# Side-chain edits to a minibinder against a bacterial four-helix bundle copper-binding protein

The surface this binder covered was a mostly helical face of a bacterial four-helix bundle copper-binding protein. It had a small hydrophobic patch of phenylalanine and alanine, surrounded by polar and charged side chains, with a short loop at one end. The 90-residue minibinder lay against it mainly through its third and fourth helices.

Target sequence: MKSGYEECIKACRECLEACNHCFDKCLMEEEAGMMAECIRLDRECAEMCGYAIQAMTRNSPYAEDICQLCAKVCEACGNECSQHKHDHCQFCAESCFACAEACRKMAS

Starting binder sequence: SSEEAEKMVKVHERHYEEFLEMLKKAGLSEEDAKEMLEKLKKIIEEMEGIPEFFRKVIELGWEFADKYGPDVIKLLMRIPLFIKEEAENQ

All structures and binding effects described here came from computational prediction, and none was measured at the bench. Each candidate was made from the baseline, meaning the best design up to that point, and compared with it.

## 1. Phenylalanine 54 to alanine

The binder's Phe54, in helix 3, rested against the target's Phe97 and Ala98. The alanine variant was predicted to be a weaker binder than the baseline, so Phe54 stayed.

The candidate could not be placed reliably on the target. A methyl group probably left bare much of the hydrophobic patch that the ring had covered.

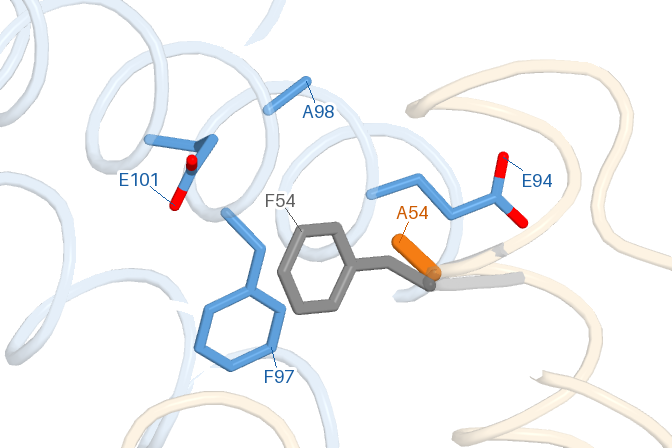
Phenylalanine 54 to alanine, overlaid on the baseline pose, with the old side chain in gray, the new one in orange and target Glu94, Phe97, Ala98 and Glu101 in blue. Each close-up shows one of several predicted models, with close polar atoms joined by dashes; the text follows the consensus of the predictions, so the two can differ.

## 2. Arginine 55 to glycine and aspartate 71 to glutamine

Binder Arg55, in helix 3, lay against target Glu94, while Asp71, in helix 4, only grazed target Gln83. The computed outcome of this pair for engagement of the target was a loss, and neither edit was kept.

No dependable bound structure emerged. Glycine removes the side chain and tends to destabilize helices, making it the likelier cause, but the edits were not tested separately.

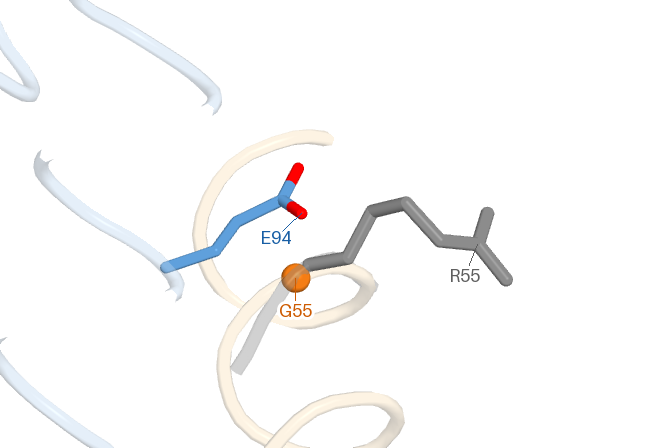
Arginine 55 to glycine, overlaid on the baseline pose, beside target Glu94.

## 3. Isoleucine 50 to phenylalanine

Ile50, in the binder's helix 3, touched target Ala98 and Glu101. The phenylalanine variant's predicted affinity was lower than the baseline's, so isoleucine remained.

The new contacts were uncertain. A rigid aromatic ring may have been too bulky for the space isoleucine occupied.

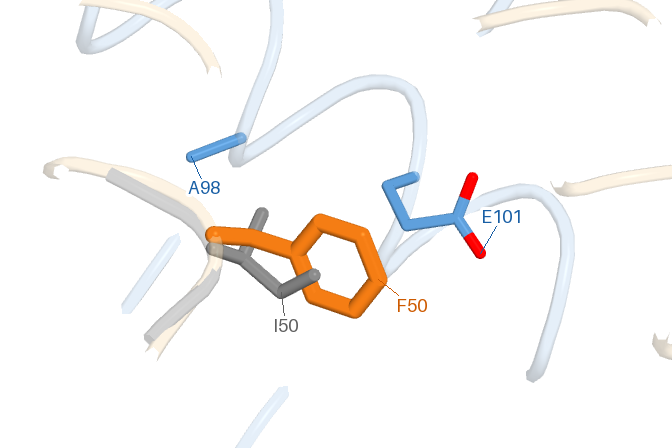
Isoleucine 50 to phenylalanine, with target Ala98 and Glu101.

## 4. Isoleucine 73 to leucine

The binder's Ile73, in helix 4, sat against target Ser82. With leucine in its place, modelled binding was reduced, and the edit was dropped.

There was no trustworthy pose to inspect. Since these residues are isomers, the position probably cared about shape, with isoleucine's branch near the backbone giving the better fit.

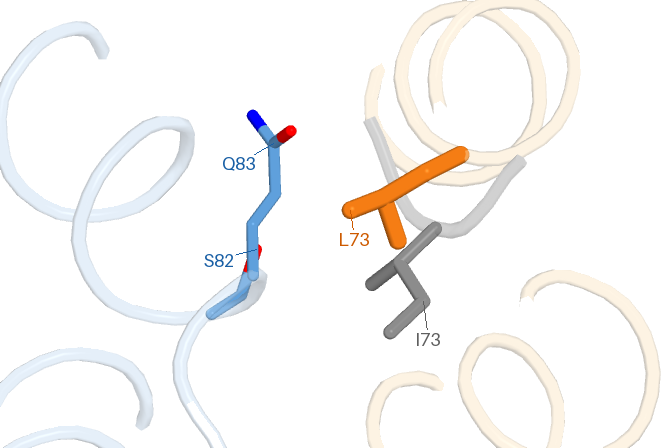
Isoleucine 73 to leucine, overlaid on the baseline pose, near target Ser82 and Gln83.

## 5. Proline 51 to arginine

Pro51, in the binder's helix 3, made only glancing contact with target Ala98. On the edit to arginine, predicted binding went up sharply, and this candidate became the baseline.

Arg51 formed a salt bridge with target Glu14, lay along target Phe91, Glu94 and Ser95, and hydrogen-bonded to that serine. Elsewhere, binder Ile58 picked up target Glu94, while binder Lys84 lost its salt bridge to target Glu101. Arginine's reach and positive tip apparently suited an acidic area that proline had left unused. Removing a proline may also have helped the helix.

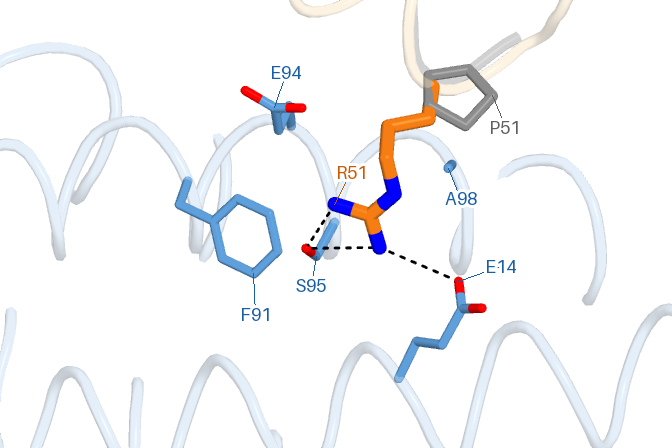
Proline 51 to arginine, with target Glu14, Phe91, Glu94, Ser95 and Ala98.

## 6. Arginine 51 to lysine and phenylalanine 54 to leucine

Binder Arg51 linked target Glu14 and Ser95, and binder Phe54 now touched target Glu94, Phe97 and Ala98. The lysine and leucine variant was predicted to be a much weaker binder than the baseline and was discarded.

Its placement was unresolved. Lysine keeps the charge but lacks arginine's flat hydrogen-bonding group, and leucine offers less surface than phenylalanine. Either difference, or both, could have been responsible.

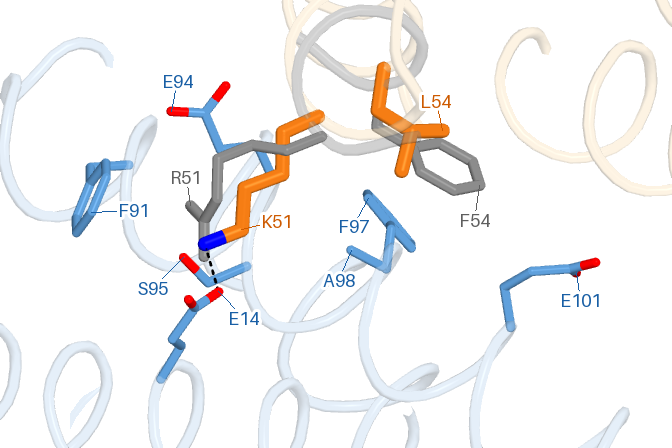
Arginine 51 to lysine and phenylalanine 54 to leucine, with target Glu14, Phe91, Glu94, Ser95, Phe97, Ala98 and Glu101.

## 7. Isoleucine 73 to histidine

Binder Ile73 still rested on target Ser82. The predicted outcome of histidine for target engagement was a loss, so the baseline stood.

His73 kept the Ser82 contact and added a hydrogen bond to its backbone. Binder Asp66 gained a salt bridge with target Lys85, binder Lys74 shifted from target Asn79 to Gln83, and binder Glu85 lost touch with target Arg104. The contacts alone did not explain the loss, though isoleucine's shape may again have mattered.

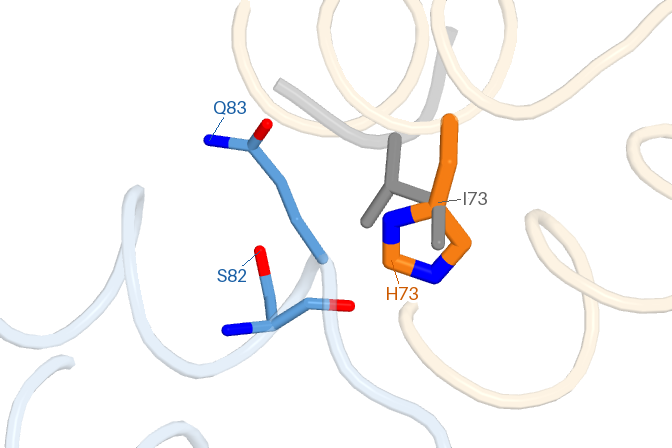
Isoleucine 73 to histidine, with target Ser82 and Gln83.

## 8. Glutamate 4 to glutamine

In this baseline, Glu4 in the binder's helix 1 formed a salt bridge with target Lys105. The glutamine variant's computed affinity came out lower, and glutamate was retained.

Gln4 made no consistent contact with the target. Glutamine is about the same size but neutral, which suggested that the negative charge was the useful feature.

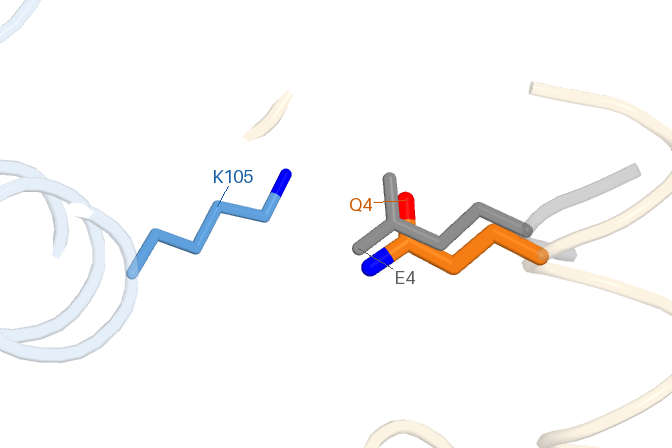
Glutamate 4 to glutamine, with target Lys105.

## 9. Tryptophan 62 to phenylalanine

Trp62, in the binder's helix 3, nestled at the target's loop among Gln83, His84, Lys85 and Gln90. It also hydrogen-bonded to target Gln90 and the backbone of target Ser82. With phenylalanine applied, expected binding was greatly reduced, so tryptophan stayed.

No clear binding mode was found. Phenylalanine is smaller and has no ring NH to donate, so it probably sacrificed both packing and hydrogen bonding.

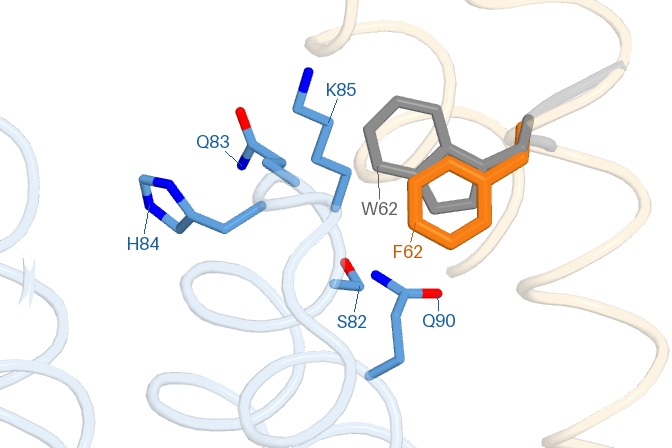
Tryptophan 62 to phenylalanine, overlaid on the baseline pose, with target Ser82, Gln83, His84, Lys85 and Gln90.

## 10. Lysine 74 to tyrosine and methionine 77 to phenylalanine

In the binder's helix 4, Lys74 touched target Asn79 and Met77 touched target Phe97. With both made aromatic, predicted binding went down steeply, and the pair was set aside.

The complex was too uncertain to read contacts from. Stiff rings a helical turn apart may have crowded a surface that flexible chains could adapt to, but the blame could not be divided between them.

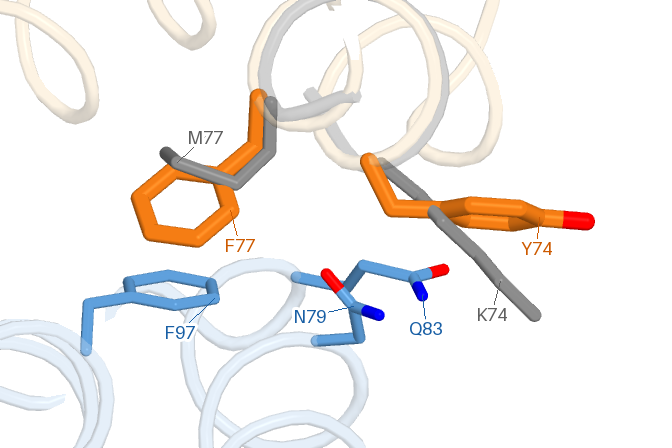
Lysine 74 to tyrosine and methionine 77 to phenylalanine, overlaid on the baseline pose, with target Asn79, Gln83 and Phe97.

## 11. Arginine 51 to proline and tryptophan 62 to phenylalanine

Binder Arg51 reached target Glu14 and Ser95, while binder Trp62 held the target's loop. The double variant was modelled as a far weaker binder than the baseline and was not carried forward.

It had no reliable docked position. Each replacement had already fared much worse in a single-position comparison, so this candidate likely lost anchors at both ends of helix 3's contact surface.

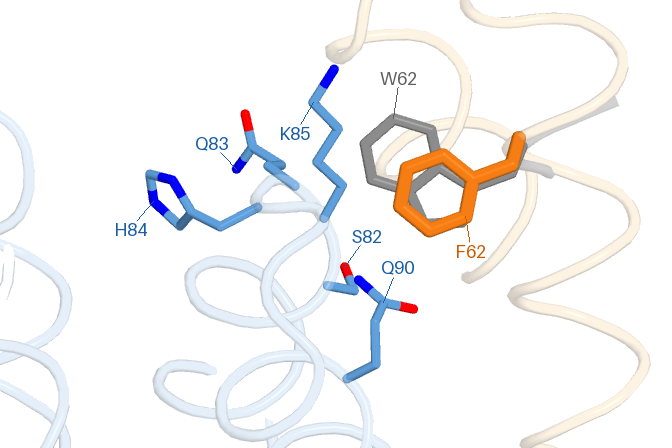
Tryptophan 62 to phenylalanine, with target Ser82, Gln83, His84, Lys85 and Gln90.

## 12. Arginine 55 to lysine and aspartate 71 to glutamate

Binder Arg55 leaned on target Glu94, and binder Asp71 brushed target Gln83. The predicted outcome for target engagement was an improvement, and both edits entered the baseline.

Lys55 and Glu71 made essentially the same contacts as their predecessors, leaving the gain unexplained by the interface. Glutamate generally suits helices better than aspartate, which may have contributed, but neither edit was isolated.

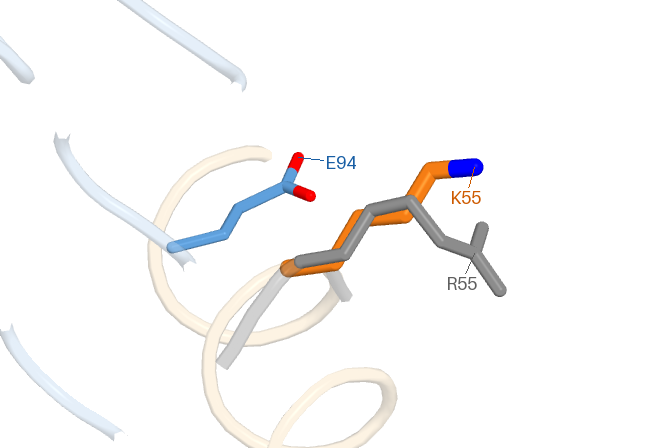
Arginine 55 to lysine, with target Glu94.

## 13. Arginine 51 to phenylalanine and lysine 84 to methionine

Binder Arg51 engaged target Glu14, Phe91 and Ser95, and Lys84, in the binder's helix 4, lay against target Glu101. This variant's predicted affinity was far lower than the baseline's, and it was rejected.

Its bound arrangement remained unclear. Phenylalanine can supply neither arginine's salt bridge nor its hydrogen bond, so position 51 was the natural suspect, although this candidate alone could not show that.

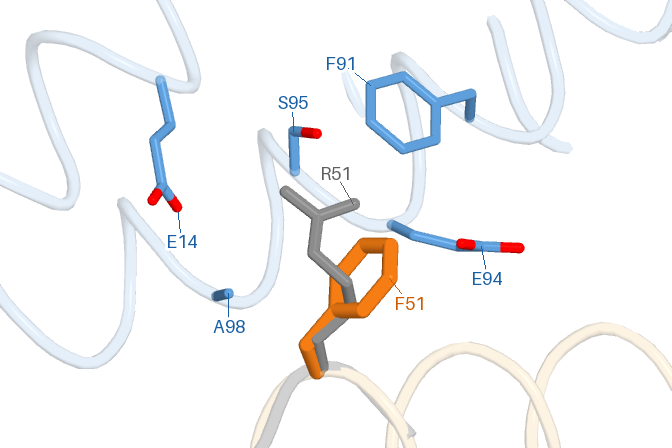
Arginine 51 to phenylalanine, overlaid on the baseline pose, with target Glu14, Phe91, Glu94, Ser95 and Ala98.

## 14. Lysine 84 to methionine

Here binder Lys84, which touched target Glu101, was edited alone. With methionine in place, computed binding was roughly maintained, and the baseline kept lysine.

Met84 still met Glu101. Binder Glu4 regained a salt bridge to target Lys105 that this baseline lacked, while binder Ile50 lost target Ala98. The charge at 84 seemed dispensable, which pointed to position 51 as the main cause of the previous candidate's loss.

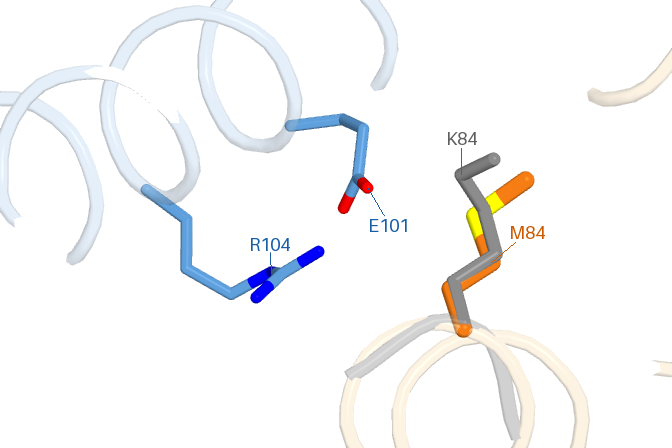
Lysine 84 to methionine, with target Glu101 and Arg104.

## 15. Glutamate 88 to aspartate

Glu88, near the end of the binder's helix 4, touched target Lys105 and sat close to the like charge of target Glu101. On shortening it to aspartate, predicted binding went up, giving a new baseline.

Asp88 exchanged the Lys105 contact for a salt bridge with target Arg104, while staying near Glu101. Binder Lys84 now lay near the like charge of Arg104, and binder Ile50 lost target Ala98. The shorter chain probably positioned its carboxylate well enough to outweigh those costs.

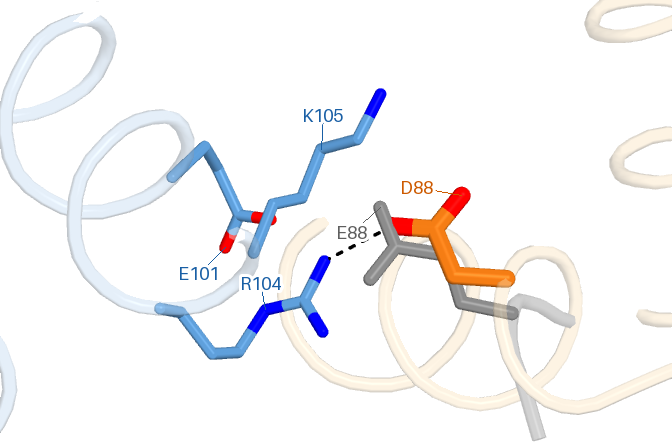
Glutamate 88 to aspartate, with target Glu101, Arg104 and Lys105.

## 16. Lysine 84 to methionine alongside Asp88

Binder Lys84 still touched target Glu101 but was now close to the target's positive Arg104 and Lys105. The methionine variant was predicted to bind about as well as the baseline, so lysine again stayed.

Met84 kept the Glu101 contact without the like-charge neighbors, and binder Glu4 paired with target Lys105. Those changes looked helpful yet brought no clear gain, perhaps because water screened the charges at this edge.

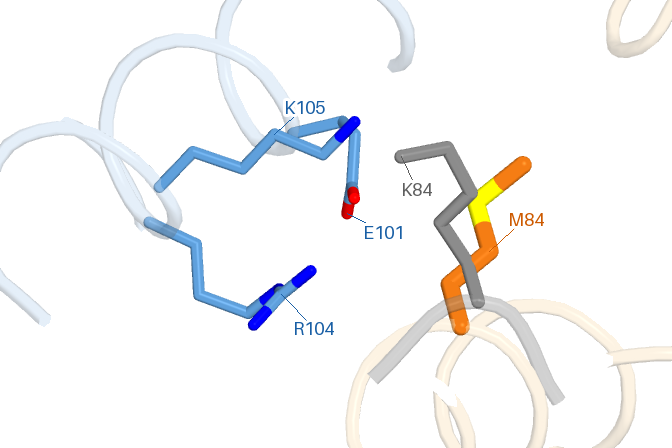
Lysine 84 to methionine, with target Glu101, Arg104 and Lys105.

## The resulting design and the target's preferences

The best design was candidate 15, predicted to bind far better than the start and modelled with a confident interface. It carried proline 51 to arginine, arginine 55 to lysine, aspartate 71 to glutamate and glutamate 88 to aspartate.

Final binder sequence: SSEEAEKMVKVHERHYEEFLEMLKKAGLSEEDAKEMLEKLKKIIEEMEGIREFFKKVIELGWEFADKYGPEVIKLLMRIPLFIKEEADNQ

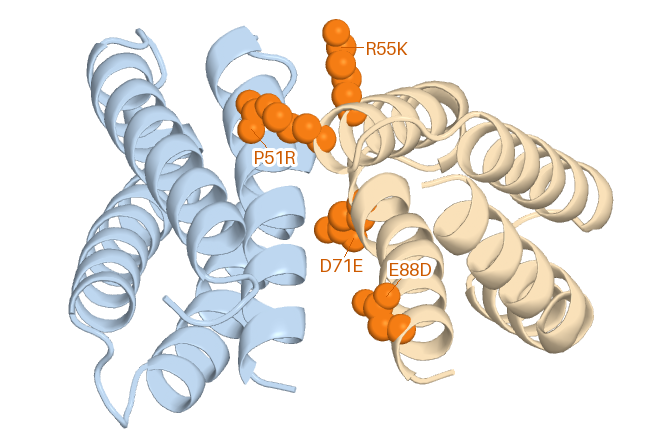
The whole final complex, with the target in pale blue, the binder in pale orange and the side chains that differ from the start as orange spheres.

The predictions favored two anchors on binder helix 3: arginine at 51, reaching target Glu14 and Ser95, and tryptophan at 62, packing and hydrogen-bonding at the target's loop. Between them, they favored phenylalanine at 54 over target Phe97 and Ala98. Binder Ile58 and Met77 also covered Phe97, though neither was edited alone. Isoleucine was preferred to the alternatives tried at binder positions 50 and 73.

Around the rim, the predictions favored acidic binder residues near the target's basic ones, with Asp88 facing Arg104 and, less consistently in the structures, Glu4 facing Lys105. Binder Lys55 and Glu71 were favored as a pair, while position 84 accepted lysine or methionine.

They disfavored replacing either anchor, shrinking binder Phe54 and putting phenylalanine at 50. Glycine at 55 with glutamine at 71 also fared poorly, as did aromatic rings at 74 and 77 together. Even similar-looking replacements, such as leucine for isoleucine or phenylalanine for tryptophan, cost predicted binding on this surface.